Q: The target is an HPr family phosphocarrier protein from Eubacteriales: MKIMRIKLNTLNDANSLVKSIDKYNYDIDAVCGRYVIDAKSIMGLLSLGIPKEIFIVIHTNNKDVISKFEEDISKWKVEE

The starting binder is a nanobody, numbered sequentially like the target: QVQLVESGGGLVQAGGSLRLSCAASGRTDGTTAMGWFRQAPGKEREFVAAIILTVGSTYYADSVKGRFTISRDNAKNTVYLQMNSLKPEDTAVYYCAASRRRDIDVLRPEDYDYWGQGTQVTVSS

Computed backbone of the complex, before any changes:
Amino acid sequence: MKIMRIKLNTLNDANSLVKSIDKYNYDIDAVCGRYVIDAKSIMGLLSLGIPKEIFIVIHTNNKDVISKFEEDISKWKVEE
Amino acid sequence: QVQLVESGGGLVQAGGSLRLSCAASGRTDGTTAMGWFRQAPGKEREFVAAIILTVGSTYYADSVKGRFTISRDNAKNTVYLQMNSLKPEDTAVYYCAASRRRDIDVLRPEDYDYWGQGTQVTVSS
């Protein structure tokens, strides 16, 4: 699994993120502090309070899936 | 189903140390978080420490910060609680807990579905 940090600045960012990742047949976690939520849930993401930095994790070891997922979320990525 | 087995409890003098272990077995893939809770006689179960297994972040109750450390063995389905500078008020039954759920708050015992049998820690003055 690969851990990525992203920032959602607006409600539209959260909605766009969900639309971009909903196609994956894998669990995707959004981790913010002590909370772990389903990243495919718009209501879950909004409950964290926007704007927010979160960790996002797709539950697979398939390198091709991870690479495509990383491309799909790249516009929200925060460099470490 | 996940089975959790705690070990490492015992009697120790104040100022001493103990290391608790929690071995998880069964369907351990997809476990979201593991944590330690404790219950002293006549008190409600309280949060001690938790780890989010995907990202490795850790959380502690204020009463144990700086004295207790939660960790995990990367090669095993085991979490540890290193308890240093123990005080008589740390005396309790310590429970390991695990969650496979999403949409959880790791501080809430209600968000954990799997619990160990508990291990007694007694700190004498």

A: All structures and binding effects here come from computational prediction, not laboratory measurement.

Q: Can I order the binder with p.Asp105Trp without worrying about losing binding?

A: No, binding is predicted to drop sharply. Asp105, in CDR3, forms a salt bridge with target Arg34 and rests against target Tyr35. Tryptophan removes the charge and adds bulk, either of which could hurt, and the variant has no reliable pose. The starting design remains the reference.

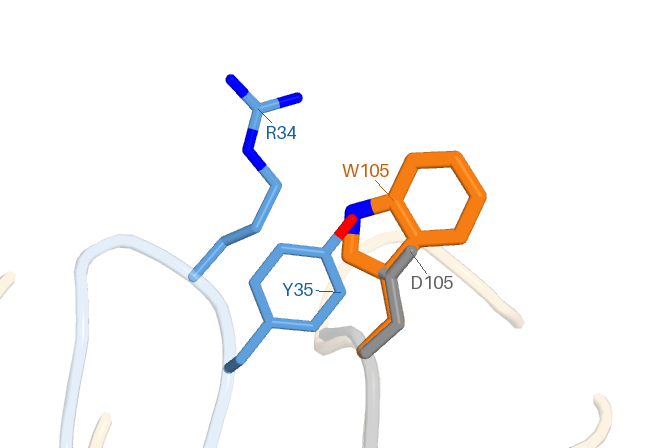
p.Asp105Trp beside target Arg34 and Tyr35, with the old side chain gray, the new one orange and target residues blue. Throughout, dashed lines are the polar contacts of just the one model drawn; only those that persist from model to model count as bonds in the text.

Q: Tell me whether the p.Ile52Leu/p.Thr54Leu variant gains or loses affinity.

A: It loses predicted affinity. In CDR2, Ile52 lies against target Val31, Arg34 and Val36, whereas leucine reaches only Arg34. Position 54 goes from grazing the target to pressing a nonpolar group against its Asp29, and binder Asp103 leaves target Ile37. Either mutation could be responsible, and neither is kept.

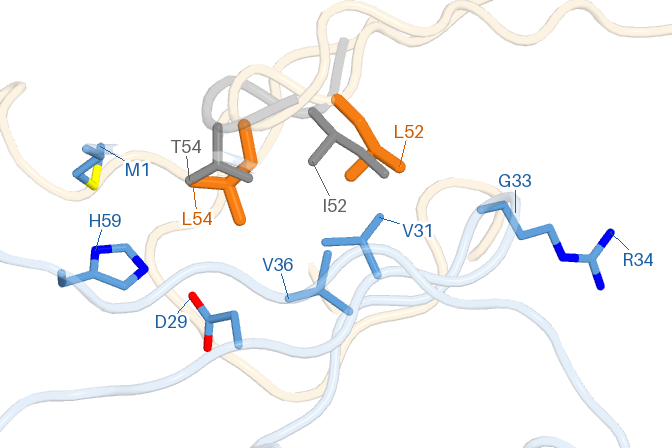
p.Ile52Leu/p.Thr54Leu near target Asp29, Val31, Arg34 and Val36.

Q: Is p.Ile52Met/p.Tyr59His predicted to strengthen or weaken binding?

A: It is predicted to weaken it. Met52 picks up target Gly33 and Tyr35 but gives up Val36. His59, also in CDR2, preserves the tyrosine's packing and its hydrogen bond to the backbone of target Gly33. Losing Val36 may matter, though the mutations aren't separated.

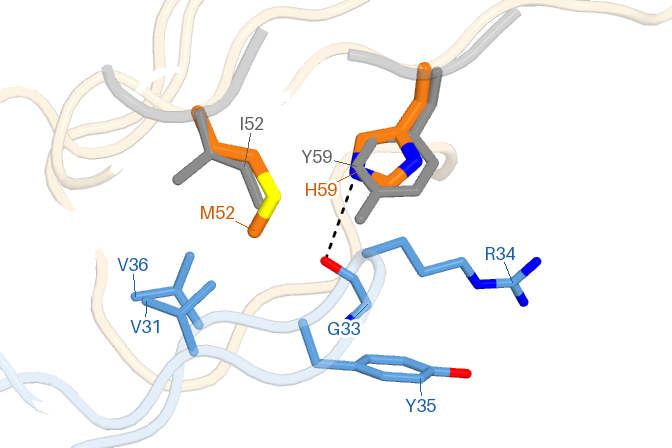
p.Ile52Met/p.Tyr59His with target Val31, Gly33, Arg34, Tyr35 and Val36.

Q: Does the binder bind better with p.Ile52Phe/p.Asp105Ser?

A: No, it is expected to bind far worse. No dependable pose emerges, so the new contacts are unknown. Phenylalanine may crowd the space Ile52 fills, and neutral serine cannot replace the salt bridge to target Arg34.

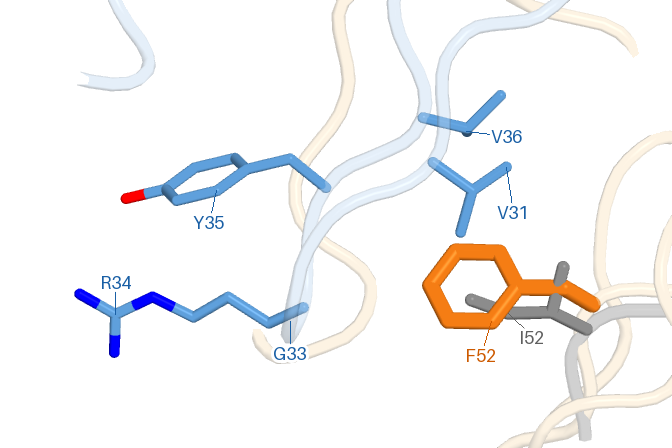
p.Ile52Phe near target Val31, Arg34 and Val36.

Q: Can I order p.Asp103His without risking binding?

A: Yes, binding is expected to improve. In CDR3, Asp103 hydrogen-bonds to the backbone of target Val36 and Asp38. His103 gives up those bonds but stays against target Ile37, while binder Arg102 gains a backbone bond with Asp38. Removing a negative charge near that acidic residue may help. This becomes the reference.

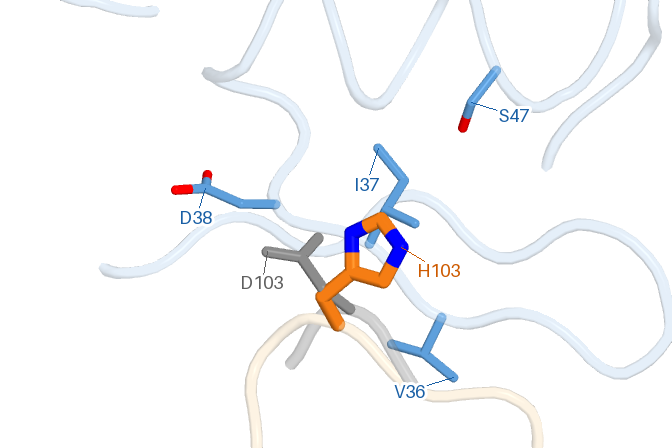
p.Asp103His beside target Val36, Ile37 and Asp38.

Q: Does p.Ser57Ile gain or lose affinity?

A: Neither; predicted affinity is about the same. Ser57 in CDR2 only brushes target Gly33. Isoleucine makes a hydrophobic contact with target Phe55, but binder Ile52 loses touch with target Arg34, perhaps offsetting it. The reference keeps serine.

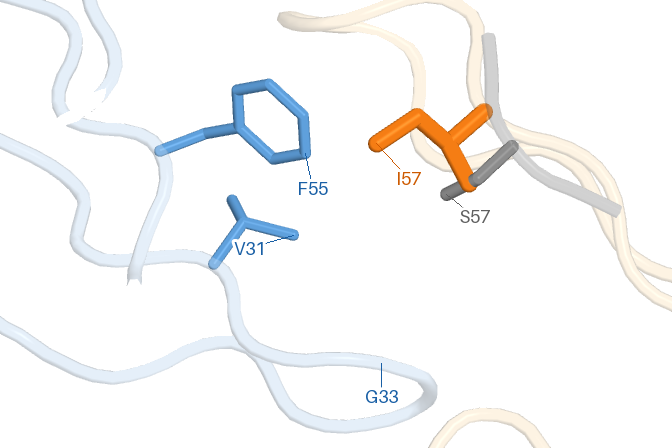
p.Ser57Ile with target Val31, Gly33 and Phe55.

Q: Is p.Arg102Leu predicted to strengthen or weaken binding?

A: To weaken it greatly. Arg102 in CDR3 forms salt bridges with target Asp27, Asp29 and Asp38, and hydrogen-bonds to the backbone of target Ile28. Leucine retains only packing and a backbone bond with Asp38, which probably leaves this acidic patch without a suitable partner.

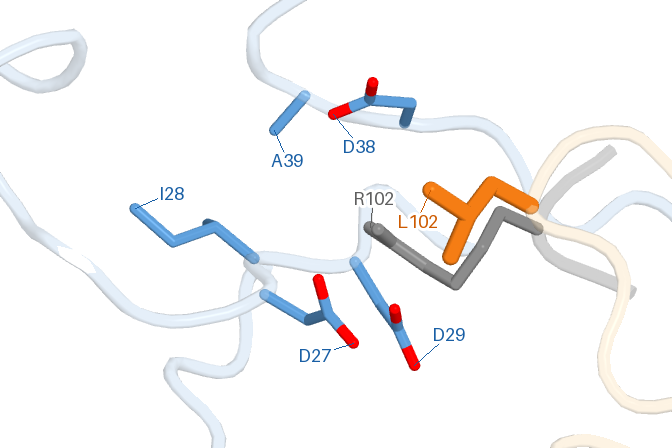
p.Arg102Leu among target Asp27, Ile28, Asp29 and Asp38.

Q: Is binding better with p.Asp105Trp now that the binder carries His103?

A: No, the prediction is again far worse. Tryptophan replaces the charged partner of target Arg34, and once more the complex cannot be modelled reliably. His103 evidently does not compensate.

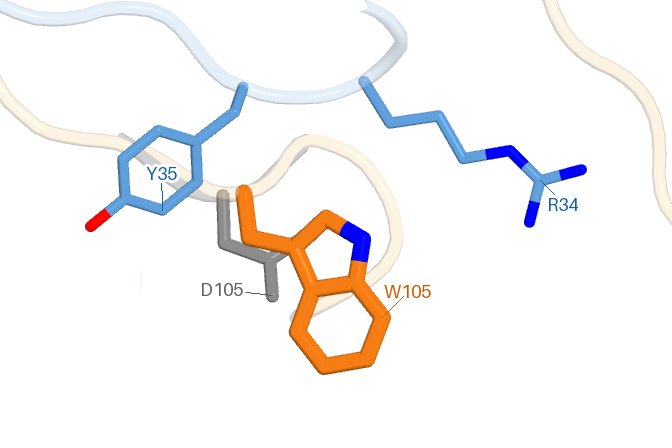
p.Asp105Trp next to target Arg34 and Tyr35.

Q: Can I order p.Thr54Val/p.Arg102Glu without losing binding?

A: No, a large drop is predicted. Val54 settles against target Met1 and Val57, where threonine made only glancing contact. Glu102 loses the arginine's salt bridges and sets a negative charge near target Asp27 and Asp38. Repulsion is the likely problem, although the valine's share is unknown.

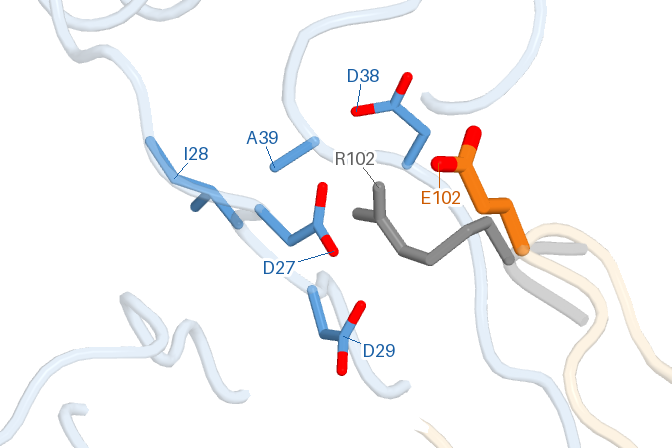
p.Arg102Glu facing target Asp27, Asp29 and Asp38.

Q: Tell me whether p.Asp105Gln/p.Val106Trp gains or loses affinity.

A: It loses a great deal of predicted affinity. Both original CDR3 residues hold target Arg34, Asp105 by charge and Val106 by packing and a backbone hydrogen bond. Glutamine is uncharged and tryptophan much larger, but without a trustworthy pose their effects can't be traced.

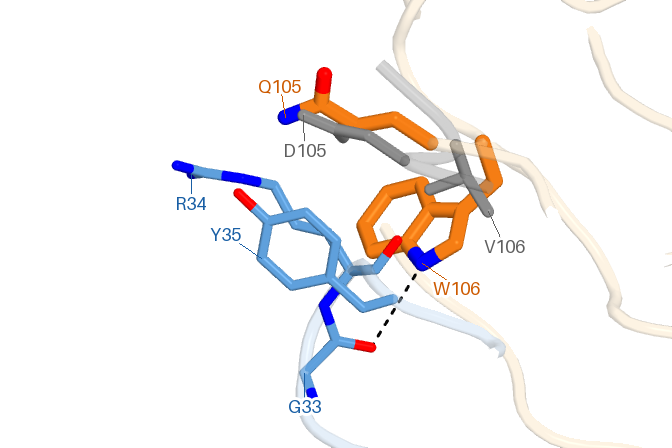
p.Asp105Gln/p.Val106Trp near target Gly33, Arg34 and Tyr35.

Q: Is p.Ile104His predicted to strengthen or weaken binding?

A: It is predicted to weaken it severely. Like Ile104, the histidine in CDR3 packs against target Val36 and bonds to its backbone, and binder His103 even gains a backbone bond there. These contacts don't explain the loss. A polar ring may simply suit the valine's nonpolar surface poorly.

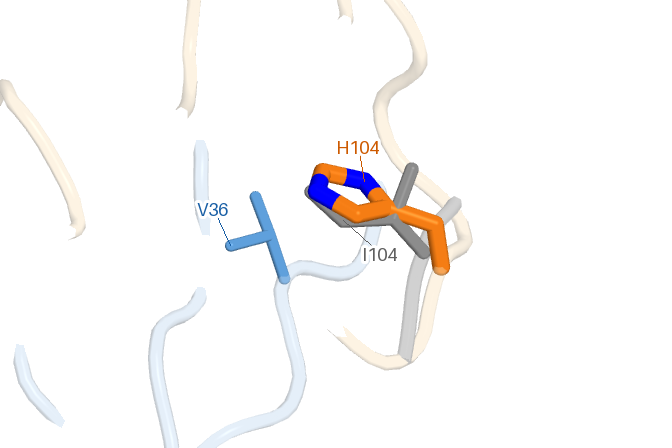
p.Ile104His against target Val36.

Q: Does the binder bind better with p.Tyr59Ser/p.Leu107Ile?

A: Yes, it is predicted to bind better. Ser59 gives up the tyrosine's hydrogen bond to target Gly33 and only skims target Arg34. Ile107, in CDR3, leans on Arg34 as leucine did. The gain isn't apparent from the contacts, but the tyrosine looks dispensable. Both mutations enter the reference.

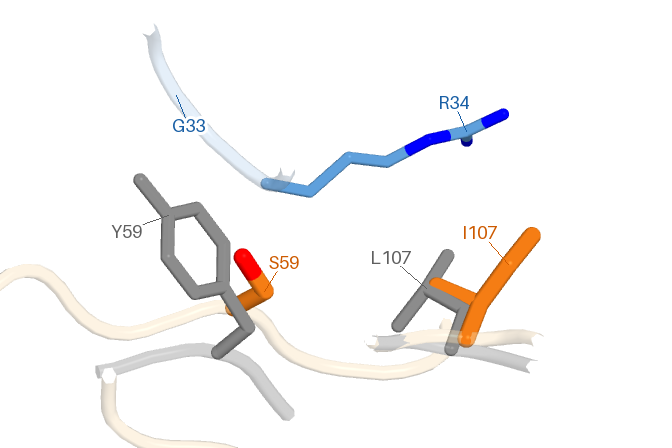
p.Tyr59Ser/p.Leu107Ile beside target Gly33 and Arg34.

Q: Can I safely order p.Arg102Phe/p.Asp105Glu?

A: No, computed binding falls steeply. Phe102 touches target Asp27 but has none of the arginine's polar bonds. Glu105 remains against target Arg34 and Tyr35, yet forms no salt bridge despite its charge, perhaps because it is longer. Binder His103 gains contact with target Asp38, apparently too little to offset these losses.

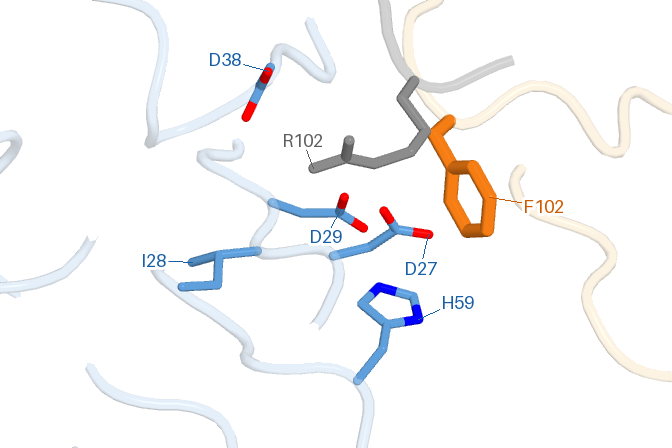
p.Arg102Phe near target Asp27, Asp29 and Asp38.

Q: Does p.Ile104Met gain or lose affinity?

A: Neither; modelled affinity is essentially unchanged. Methionine keeps the backbone bond and packing with target Val36, although binder Thr32 in CDR1 loses contact with that residue. A flexible nonpolar chain seems tolerable here. The reference retains isoleucine.

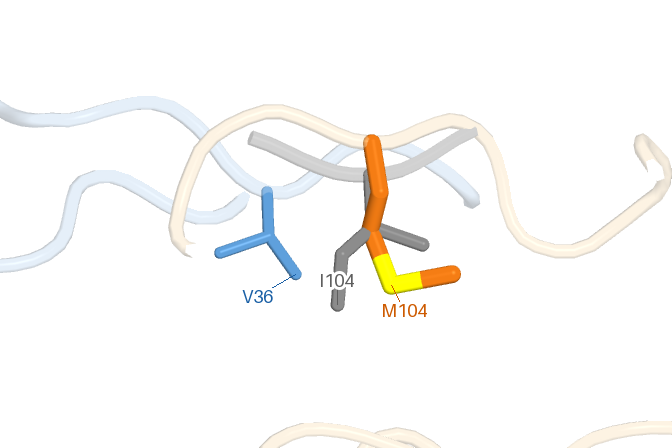
p.Ile104Met against target Val36.

Q: Is p.Thr54Ser/p.Ser57Ile predicted to strengthen or weaken binding?

A: It is predicted to strengthen it. Thr54 rests on target Met1 in the reference, whereas Ser54 hydrogen-bonds to target Asp29. Ile57 reaches target Phe55 as binder Val55 lets go of it. Ile57 alone made little difference earlier, so the serine may contribute, but the background has changed too. This is the new reference.

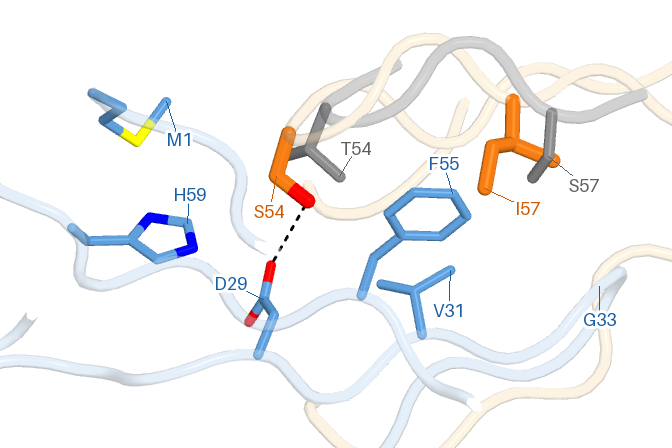
p.Thr54Ser/p.Ser57Ile with target Met1, Asp29 and Phe55.

Q: Does the binder bind better with p.Ile57Leu/p.Ile104Arg?

A: No, it is modelled as far worse. Leu57 still meets target Phe55, and Arg104 keeps the contacts with target Val36. However, binder Thr32 leaves Val36 and binder Arg102 loses its backbone bond with target Asp38. A charge against the valine is a plausible cause, though not an isolated one.

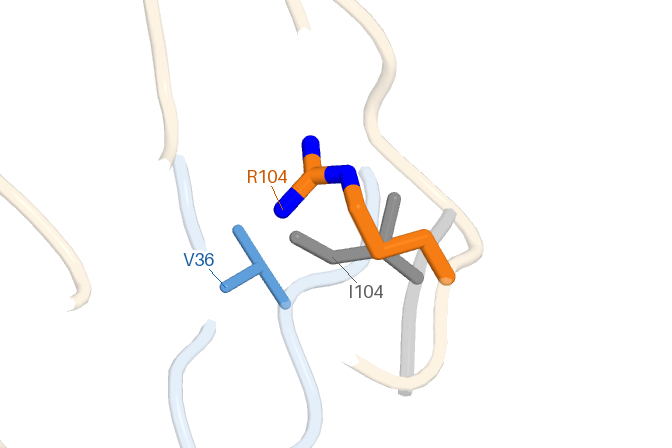
p.Ile104Arg beside target Val36.

Q: Can I order p.Val55Ile/p.Arg102Phe without worrying about binding?

A: No, expect a large loss. In CDR2, Ile55 adds target Phe55 to the valine's contacts with target Ile3 and Val31. Phe102 spreads over target Asp27, Asp29, Val36, Ile37 and Asp38, but lacks the reference's salt bridge to Asp29 and bonds to Ile28 and Asp38. Broad packing seems a poor substitute for polar pairing.

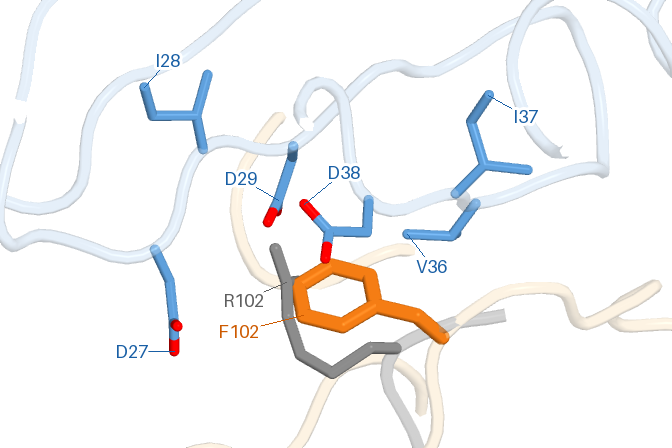
p.Arg102Phe among target Asp27, Asp29, Val36, Ile37 and Asp38.

Q: Tell me whether p.Ser54Gly/p.Arg102Lys gains or loses affinity.

A: It loses predicted affinity heavily. Gly54 has no hydroxyl to bond with target Asp29. Lys102 stays positive and pairs with target Asp27, but drops the arginine's links to Asp29 and Ile28. Arginine's broad guanidinium group may matter beyond its charge, although both mutations remove a partner of Asp29.

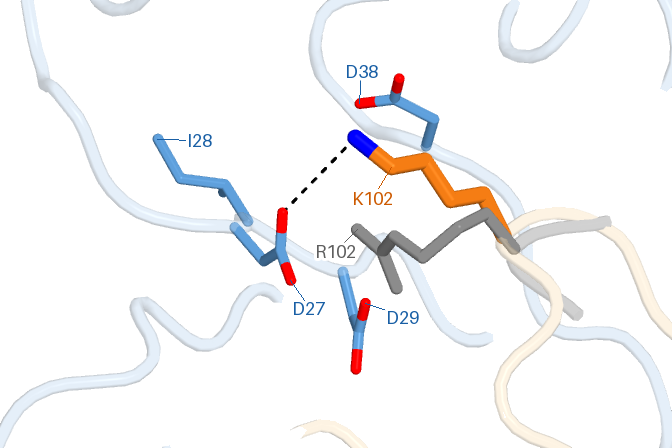
p.Arg102Lys near target Asp27, Ile28, Asp29 and Asp38.

Q: Is p.Ile52Leu/p.Ile104Leu predicted to strengthen or weaken binding?

A: To weaken it substantially. Leu52 keeps target Val36 but loses Val31 and Arg34, while Leu104 retains the isoleucine's contacts. Binder Thr32 also leaves Val36, and binder Ser54 loses its bond to target Asp29. Leucine and isoleucine differ only in branching, so shape probably matters at one or both positions.

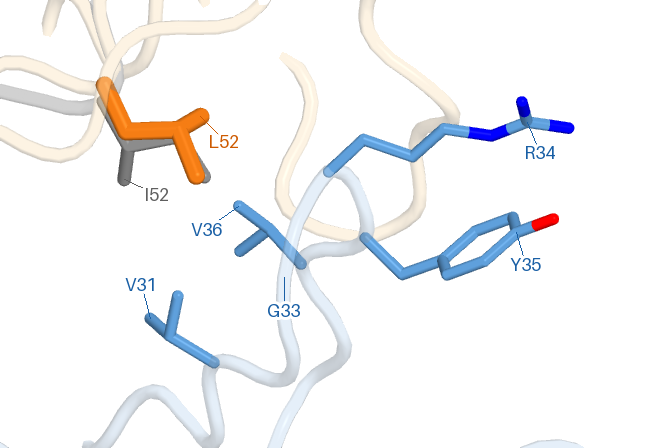
p.Ile52Leu near target Val31, Arg34 and Val36.

Q: Which design is best overall?

A: The reference carrying p.Thr54Ser/p.Ser57Ile/p.Tyr59Ser/p.Asp103His/p.Leu107Ile. It is predicted to bind far better than the start, with a confidently modelled interface.

Its sequence is: QVQLVESGGGLVQAGGSLRLSCAASGRTDGTTAMGWFRQAPGKEREFVAAIILSVGITSYADSVKGRFTISRDNAKNTVYLQMNSLKPEDTAVYYCAASRRRHIDVIRPEDYDYWGQGTQVTVSS

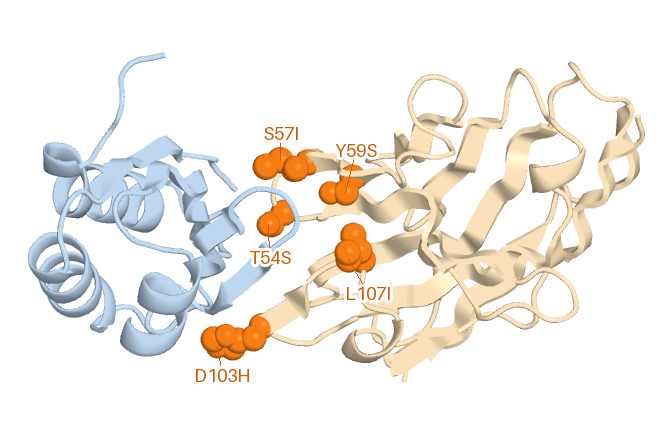
The final complex, with the target pale blue, the binder pale orange and side chains that differ from the start as orange spheres.

Q: What does this target want from a binder?

A: The predictions favor a CDR3 that pairs with the target's backbone at Arg34, Val36 and Asp38, anchored by complementary charges. Binder Arg102 faces the acidic patch around target Asp29, and binder Asp105 pairs with target Arg34. Every variant replacing either fares far worse, including those that keep the charge, though these carry a second mutation.

Between the anchors, the predictions favor nonpolar side chains around target Val31 and Val36: isoleucine at binder position 52, and isoleucine or methionine at 104. Binder Thr32, Val55, Val106 and Ile107 complete the packing. Histidine is preferred to aspartate at 103. The other gains come in pairs: Ser54 bonding to target Asp29 with Ile57 on target Phe55, and Ser59 with Ile107.

The predictions argue against nonpolar or acidic residues at 102, losing the salt bridge at 105, polar or charged residues at 104, and assuming that leucine can stand in for isoleucine at 52.